Phosphoribosyl-AMP cyclohydrolase from Bacteria, an enzyme of histidine biosynthesis, presents a binder with a difficult surface. Much of the site is basic and polar: arginines and lysines stand among small serines, and only a few aromatic side chains offer something broad to rest against. Long, charged side chains are costly to bury unless a partner answers their charge, and serines give little to grip except hydrogen bonds. A binder therefore has to place acids where the positive charge lies, yet keep enough hydrophobic contact to hold the two surfaces together.

The target chain reads: MIELKFNEQGLIPAVVQDYKTGEVLMVAYMNKESFEKTLKGKKACFYSRSRKTLWLKGESSGNVQEVKEIYIDCDQDCILVKVKQVGDAACHTGYRSCFYRELKGGTLTVVGEKIFDPEKVYKK

The binder is a 67-residue miniprotein, and its starting sequence is: GPPRPFEPSELEGMVIVRLEKRGILINQAQMDRIFDDVNELAPGPITSAEEADRVIDEAVRRWLARQ

The two are predicted to dock like this:
Amino acid sequence: MIELKFNEQGLIPAVVQDYKTGEVLMVAYMNKESFEKTLKGKKACFYSRSRKTLWLKGESSGNVQEVKEIYIDCDQDCILVKVKQVGDAACHTGYRSCFYRELKGGTLTVVGEKIFDPEKVYKK
Amino acid sequence: GPPRPFEPSELEGMVIVRLEKRGILINQAQMDRIFDDVNELAPGPITSAEEADRVIDEAVRRWLARQ
């Protein structure tokens, strides 16, 4: 097993980056099991703190993140995952990236690319 | 479309959108507290949009009432 430094909750942050453009898409957490599933399945699998369960990103929605490269930071307490983002939207709010708001002069401004309207997709 | 479980991030997105319409931004600790109610109301998978709306609306309502 790679010697990763999980936090007190057994979690390690994973930064997810578009493997072609270098765009940072999202940050999520992995536990040991989700990290092993990510390596084996070559699809990003996280641990959802809110649902307290493994979360294979895109398994239900089709917006899977196919793993191309994995990097471990110098302190071994953070993972960088370079992925192909299937379905174009990494963020559940409908944006390409979860970093769609810019903080400038104390104000948040939406600057990201919106791919879908979550109200229309998540409501019947 | 065929029935499928809502992913955790989709449910979180439903919370975020509802609160953003009210001008409210929340952090992860606040999301976790909202999800204490989500997980109580729906401990298993949520497979319909109608159920997701009911559960998320109620959890958000409860959290707002505590603020």

In the target, Ser48, Lys52, Trp55, Leu56 and Arg101 lie in strands. Arg49, Ser50, Arg51, His92 and the stretch from Lys57 to Ser61 lie in loops, while Pro118, Glu119 and Tyr122 belong to a helix that leads to Lys123 and Lys124. The binder meets this surface with an N-terminal loop, a first helix that starts near its Pro8, and a second helix that carries Phe35 and Asn39. The binder's Glu7 already hydrogen-bonds along the target's loop from Gly58 to Ser61.

Structures and binding changes alike are computed, coming from a structure prediction model's view of each variant's interface, and none is measured. The starting design serves as the first current lead.

The first mutant carries Asp32Tyr, in the binder's second helix. The bottom line on this substitution: binding is predicted to be unaffected, and the current lead stays as it is. The binder's Asp32 forms a salt bridge with the target's Arg49. Tyr32 hydrogen-bonds to Arg49 instead and lies against Arg49 and Ser50. Probably the broader contact of the aromatic ring makes up for the lost charge pairing.

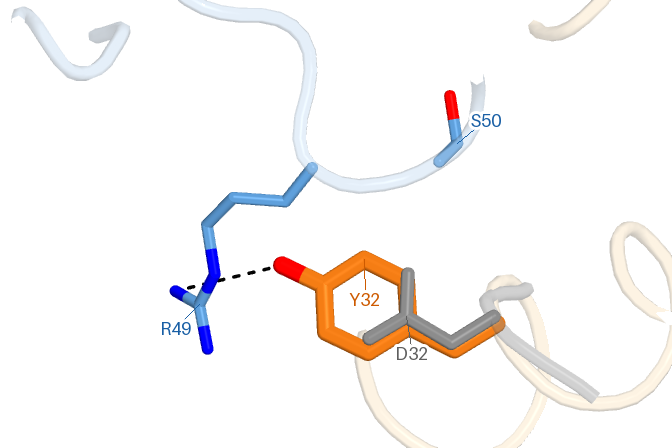
Close-up of Asp32Tyr, with the old side chain in gray, the new one in orange and the target's Arg49 and Ser50 in blue. Each close-up shows one of several predicted models, with close polar atoms joined by dashes; the description keeps to bonds found in a majority of the models.

Next comes Leu11Asn, in the binder's first helix. Predicted binding to the target is what is examined for this mutant, and the result is a large loss relative to the current lead, which is kept. Leu11 makes only slight contact with the target's Arg51, and Asn11 has no placement the model can vouch for. So small a contact does not explain so large a loss. One possibility is that a hydrophobic side chain is needed here for the binder's own packing, which Asn would disturb.

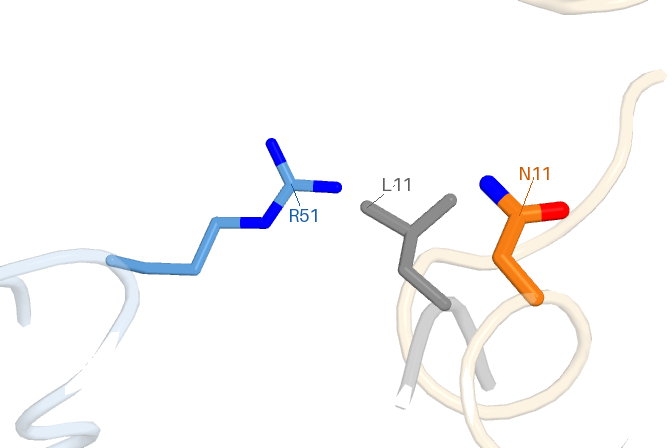
Close-up of Leu11Asn beside the target's Arg51.

The substitution Phe35Val falls in the second helix. Following it, predicted binding to the target is strongly reduced, and the current lead is retained. Phe35 rests on the target's Ser50 and Arg51, whereas the position of Val35 is too uncertain to read contacts from. Val is smaller and has no aromatic ring, so it likely covers less of this polar pair.

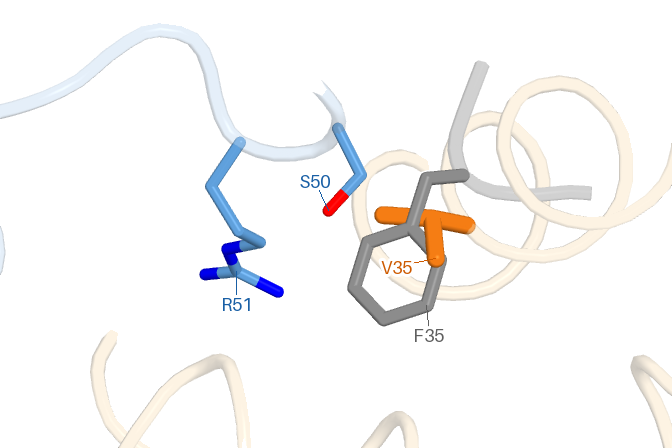
Close-up of Phe35Val with the target's Ser50 and Arg51.

One residue further along the same helix, the next mutant has Asp36Asn. Predicted binding affinity following this substitution turns out unchanged, and the current lead stands. Asp36 has no lasting contact with the target, and Asn36 only grazes the target's Lys52. The negative charge is removed without penalty, presumably because it was not paired with anything on the target.

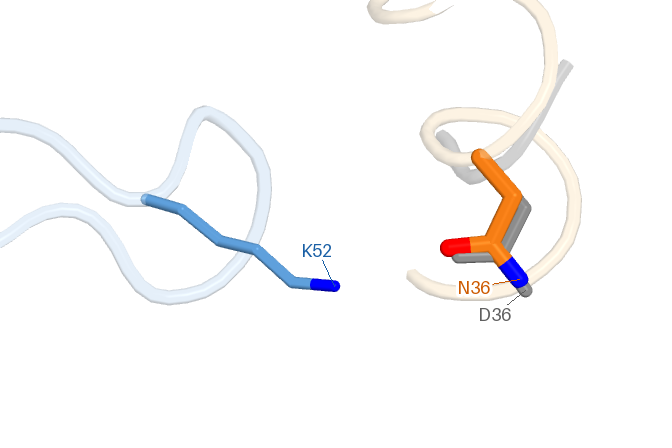
Close-up of Asp36Asn near the target's Lys52.

Asp53Tyr lies in the binder's third helix. The affinity annotation for this mutant, itself a prediction, is no departure from the current lead, which remains in place. Asp53 just touches the target's Lys123. Tyr53 gains much more on paper: it lies against Tyr122 and Lys123, and its side chain hydrogen-bonds to the backbone of Lys123. The contacts do not explain why this brings no benefit.

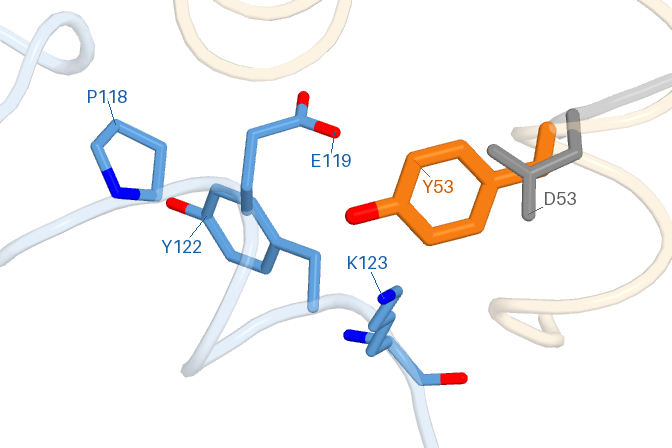
Close-up of Asp53Tyr with the target's Pro118, Glu119, Tyr122 and Lys123.

Phe35His returns to the second helix. The bottom line: binding is predicted to be poorer, and the current lead is kept. The original Phe35 covers the target's Ser50 and Arg51, but the model gives no trustworthy position for His35. His retains an aromatic ring, though a smaller and more polar one, which suggests that aromaticity alone does not replace the hydrophobic bulk of Phe.

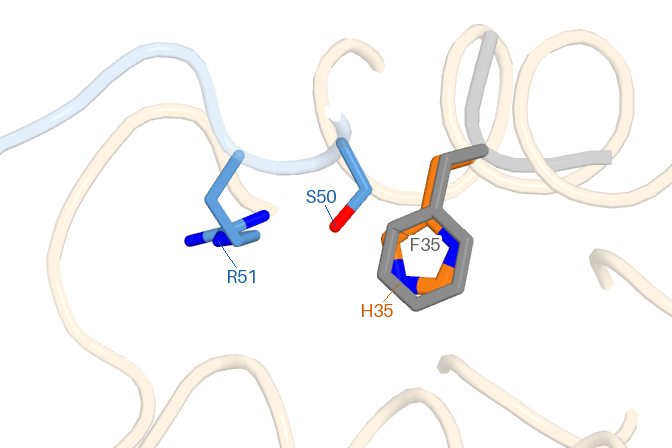
Close-up of Phe35His with the target's Ser50 and Arg51.

The mutant Gln28Asn shortens a side chain in the second helix while preserving its amide. Predicted binding to the target is what is examined, and the result is parity with the current lead, which does not change. Gln28 lightly touches the target's Arg49 and Ser50; Asn28 reaches only Arg49, and just as lightly. The contact given up is so small that its loss probably costs little.

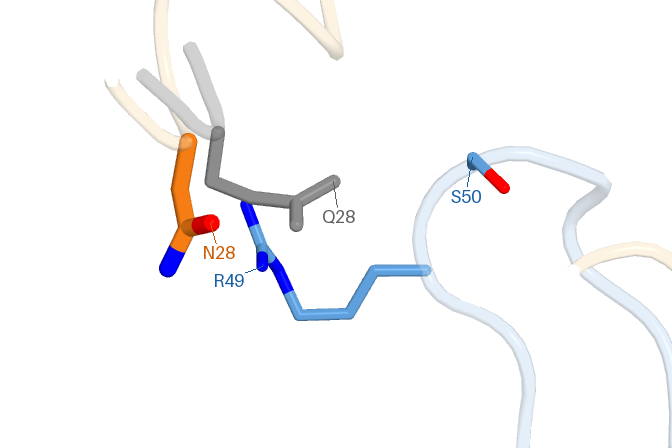
Close-up of Gln28Asn with the target's Arg49 and Ser50.

Glu20Ala cuts back an acidic side chain in the first helix. Following this substitution, predicted binding to the target is reduced, so the current lead is retained. Glu20 hydrogen-bonds to the target's Tyr100 and forms a salt bridge with its Arg101. Ala20 can do neither, and its own placement is uncertain. The likely cost is an arginine left without its acidic partner.

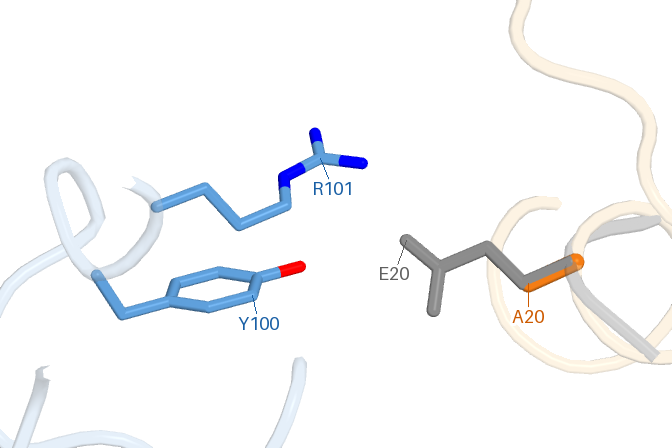
Close-up of Glu20Ala, with the variant laid onto the earlier design's pose and the target's Tyr100 and Arg101 shown.

In the same helix, Val17Thr exchanges a methyl group for a hydroxyl. Predicted binding affinity following the substitution turns out unchanged, and the current lead stays. Val17 sits against the target's Pro118 and Glu119, and Thr17 keeps only the Glu119 contact. Elsewhere, the binder's Met14 loses its contact with Tyr122 and its Arg18 comes near the like-charged Lys123, while Asn39 settles on Arg51. These small shifts may simply offset one another.

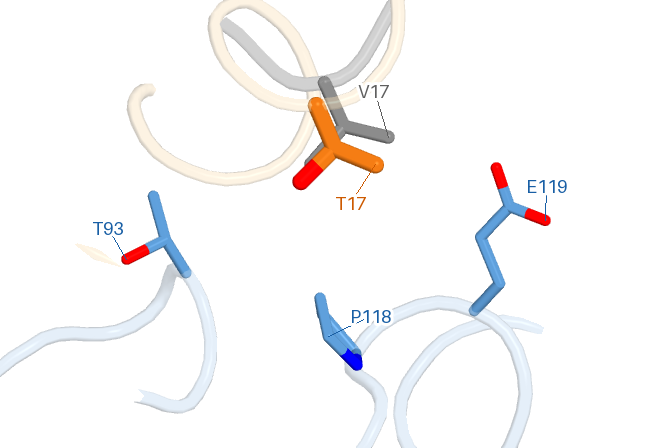
Close-up of Val17Thr with the target's Thr93, Pro118 and Glu119.

Ser9Asp places an acid near the start of the first helix. The affinity annotation for this mutant, again a prediction, is an improvement over the current lead, and Asp9 is carried forward. Ser9 lies against the target's Trp55 and His92. Asp9 keeps both contacts and adds a salt bridge with Lys57, although the binder's Glu7 no longer packs against Trp55. The new charge pairing is the likeliest source of the gain.

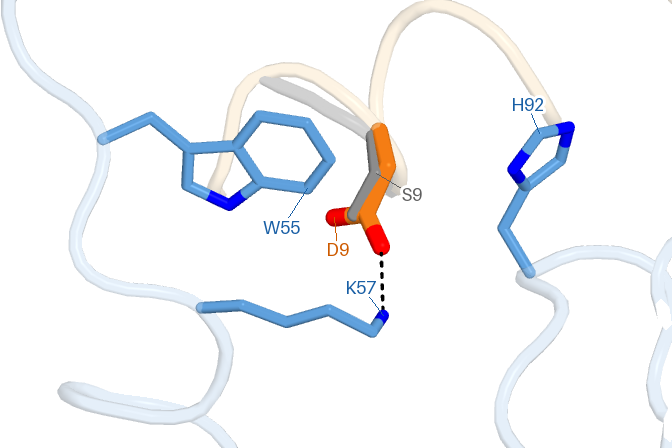
Close-up of Ser9Asp with the target's Trp55, Lys57 and His92.

On the Asp9 background, the next mutant carries Val17Ile. The bottom line on this substitution: binding is predicted to be unaffected, and the current lead does not change. In this lead Val17 only brushes the target's Glu119, whereas Ile17 packs against Thr93 and Pro118. The larger side chain finds more surface, but the extra contact is apparently worth little here.

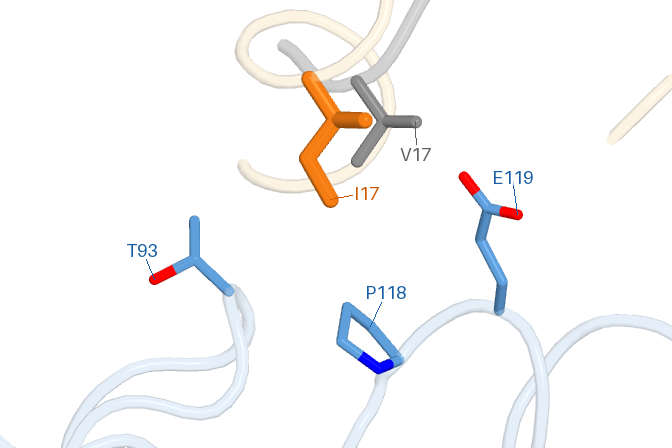
Close-up of Val17Ile with the target's Thr93, Pro118 and Glu119.

Phe35Asp puts a negative charge at the second helix's aromatic position. Predicted binding to the target is what is examined for this mutant, and the result is a large loss relative to the current lead, which is kept. Phe35 covers the target's Ser50 and Arg51, while Asp35 cannot be placed with confidence. Being near an arginine might seem to favor an acid, yet the hydrophobic bulk of Phe appears to matter more.

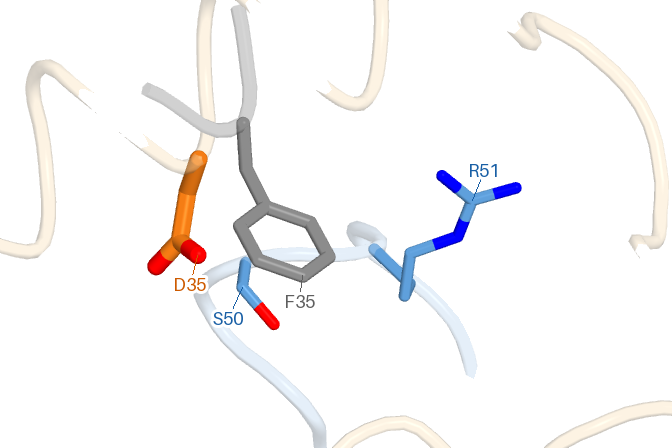
Close-up of Phe35Asp with the target's Ser50 and Arg51.

With Glu12Tyr, an acid in the first helix gives way to an aromatic residue. Following the substitution, predicted binding to the target is reduced, and the current lead is retained. Glu12 hydrogen-bonds to the target's Ser50; Tyr12 packs on Ser50 and hydrogen-bonds to Ser48. The binder's Gln28 and Asp32 each gain a hydrogen bond to Ser50, but Glu7 loses its bond to Trp55. Losing a negative charge close to Arg49 and Arg51 may outweigh the new contacts.

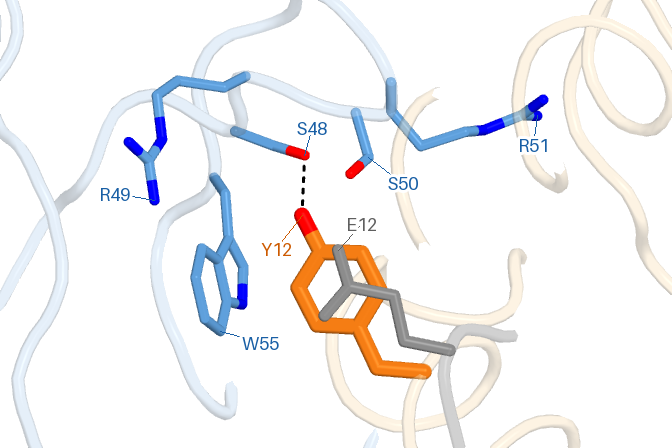
Close-up of Glu12Tyr with the target's Ser48, Arg49, Ser50, Arg51 and Trp55.

Ile16Arg introduces a long, charged side chain in the first helix. Predicted binding affinity following this substitution turns out higher, and Arg16 joins Asp9 in the current lead. Ile16 packs against the target's His92, and so does Arg16, while the binder's Asp9 gives up its own contact with His92. The contacts hardly differ, so they do not explain the gain; a polar side chain may simply suit this polar neighbor better.

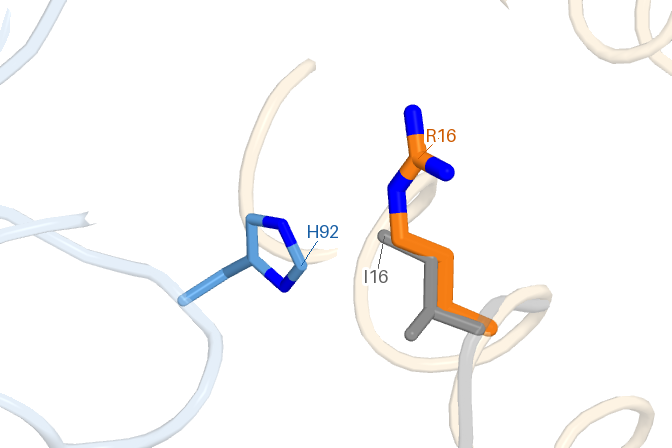
Close-up of Ile16Arg with the target's His92.

Asp9Leu replaces the acid at position 9 with a hydrophobic residue. The affinity annotation, as predicted, is a steep decline from the current lead, so Asp9 remains. Asp9 packs on the target's Trp55 and pairs with Lys57. Leu9 still packs on Trp55, and on His92 as well, but has no charge to offer Lys57; the binder's Val17 also loses its contact with Glu119. The missing salt bridge is the most likely reason for the loss.

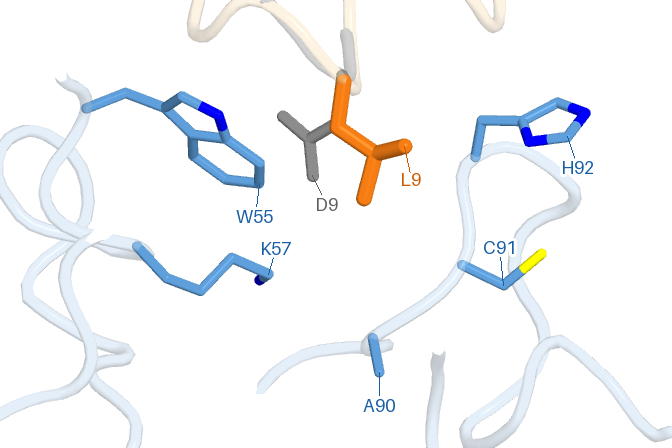
Close-up of Asp9Leu with the target's Trp55, Lys57, Ala90, Cys91 and His92.

Asp32Glu lengthens an acidic side chain in the second helix by one carbon. The bottom line: binding is predicted to improve, and Glu32 enters the current lead beside Asp9 and Arg16. In this lead Asp32 only skims the target's Arg49 and Ser50. Glu32 packs on Arg49, and the binder's Glu12 now packs on Ser50. The extra length probably lets the acid approach the arginine more closely without giving up its charge.

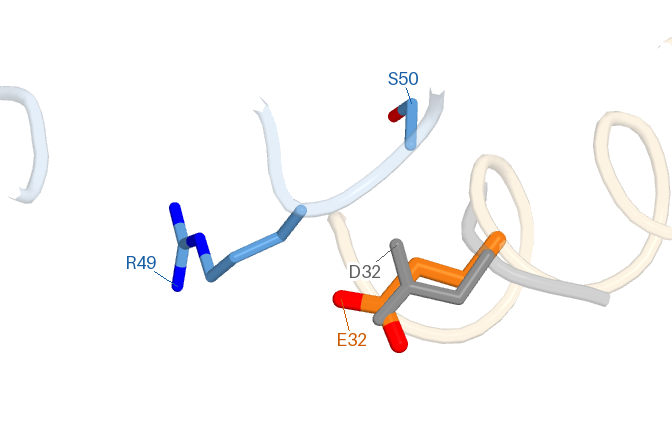
Close-up of Asp32Glu with the target's Arg49 and Ser50.

Asp53Arg reverses the charge at position 53 in the third helix. Predicted binding to the target is what is examined for this mutant, and the result is parity with the current lead, which is unchanged. Asp53 makes slight contact with the target's Lys124. Arg53 packs on Lys124, and its side chain hydrogen-bonds to that residue's backbone. Placing one positive charge beside another may cancel what these contacts add.

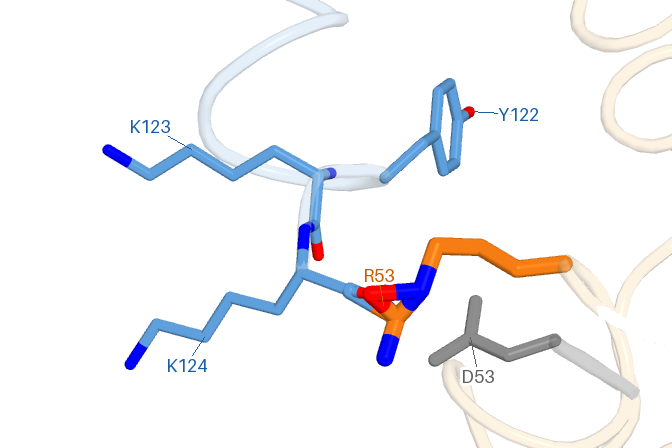
Close-up of Asp53Arg with the target's Tyr122, Lys123 and Lys124.

Lys21Asn removes a positive charge from the first helix. Following the substitution, predicted binding to the target is unaltered, and the current lead stays as it is. Lys21 sits close to the target's Lys123, an unfavorable pairing of like charges. Asn21 relieves it but only grazes Glu119 and Lys123. The repulsion is perhaps too weak at this spot for its removal to matter.

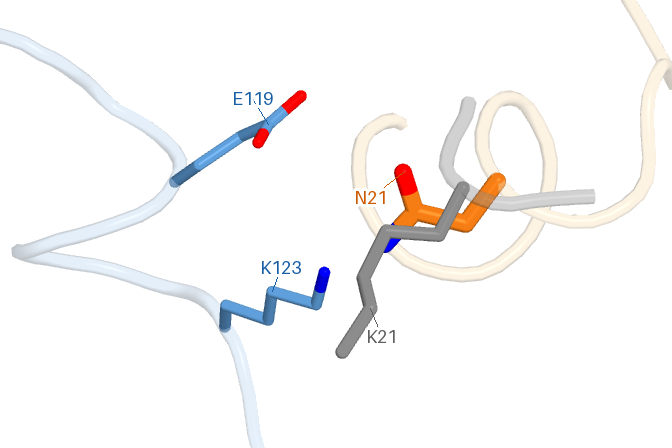
Close-up of Lys21Asn with the target's Glu119 and Lys123.

The overall best design is thus the starting sequence with Ser9Asp, Ile16Arg and Asp32Glu. Its predicted binding is far better than that of the starting design, and the model is confident of the interface, though whether the protein really binds remains unknown. The full sequence is: GPPRPFEPDELEGMVRVRLEKRGILINQAQMERIFDDVNELAPGPITSAEEADRVIDEAVRRWLARQ

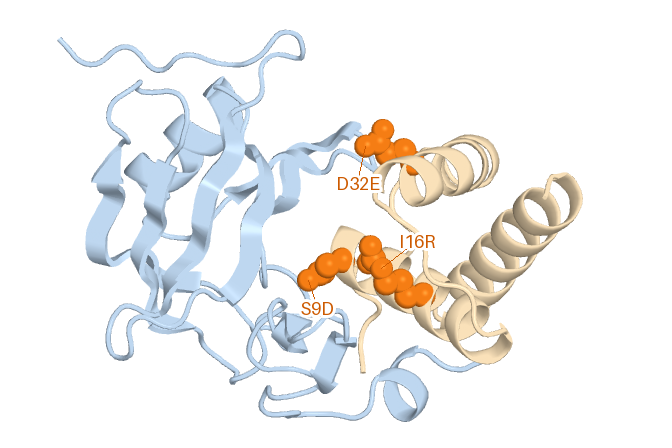
The whole final complex, with the target in pale blue, the binder in pale orange and the side chains that differ from the start as orange spheres.

What this target wants from a binder, as far as the predictions show, is acid in chosen places around a hydrophobic anchor. The anchor is position 35, over the target's Ser50 and Arg51: Phe is favored there, while Val, His and Asp all lose. Position 11 also favors its Leu over Asn, perhaps for the sake of the binder's own fold.

The acids matter where they can meet a basic partner. At position 9, Asp is favored over both Ser and Leu, most likely because it pairs with the target's Lys57. At position 32, Glu is favored over Asp beside Arg49, while Tyr merely matches Asp. Glu12 is favored over Tyr next to Ser50. Glu20 is favored over Ala, though its contacts with Tyr100 and Arg101 appear in the starting model and not in the final one, so its role is less certain. Arg16 is favored over Ile beside His92, for reasons the contacts leave open.

Other contacts persist in the final model without having been tested by substitution. Glu7 hydrogen-bonds along the target's loop from Gly58 to Ser61, Asn39 bonds to Ser50 and Arg51, and the binder's backbone at Ala42 and Gly44 bonds to Arg51. Keeping them is the cautious choice.

Positions 17, 21, 28, 36 and 53 tolerate the changes tried, so they offer freedom but no predicted gain so far. Position 53 carries a useful warning: both Tyr and Arg add contacts there, and neither improves predicted binding. The predictions favor avoiding small, polar or charged replacements for Phe35, and avoiding the loss of acids that face the target's basic residues. They also advise against judging a substitution by the number of contacts it gains.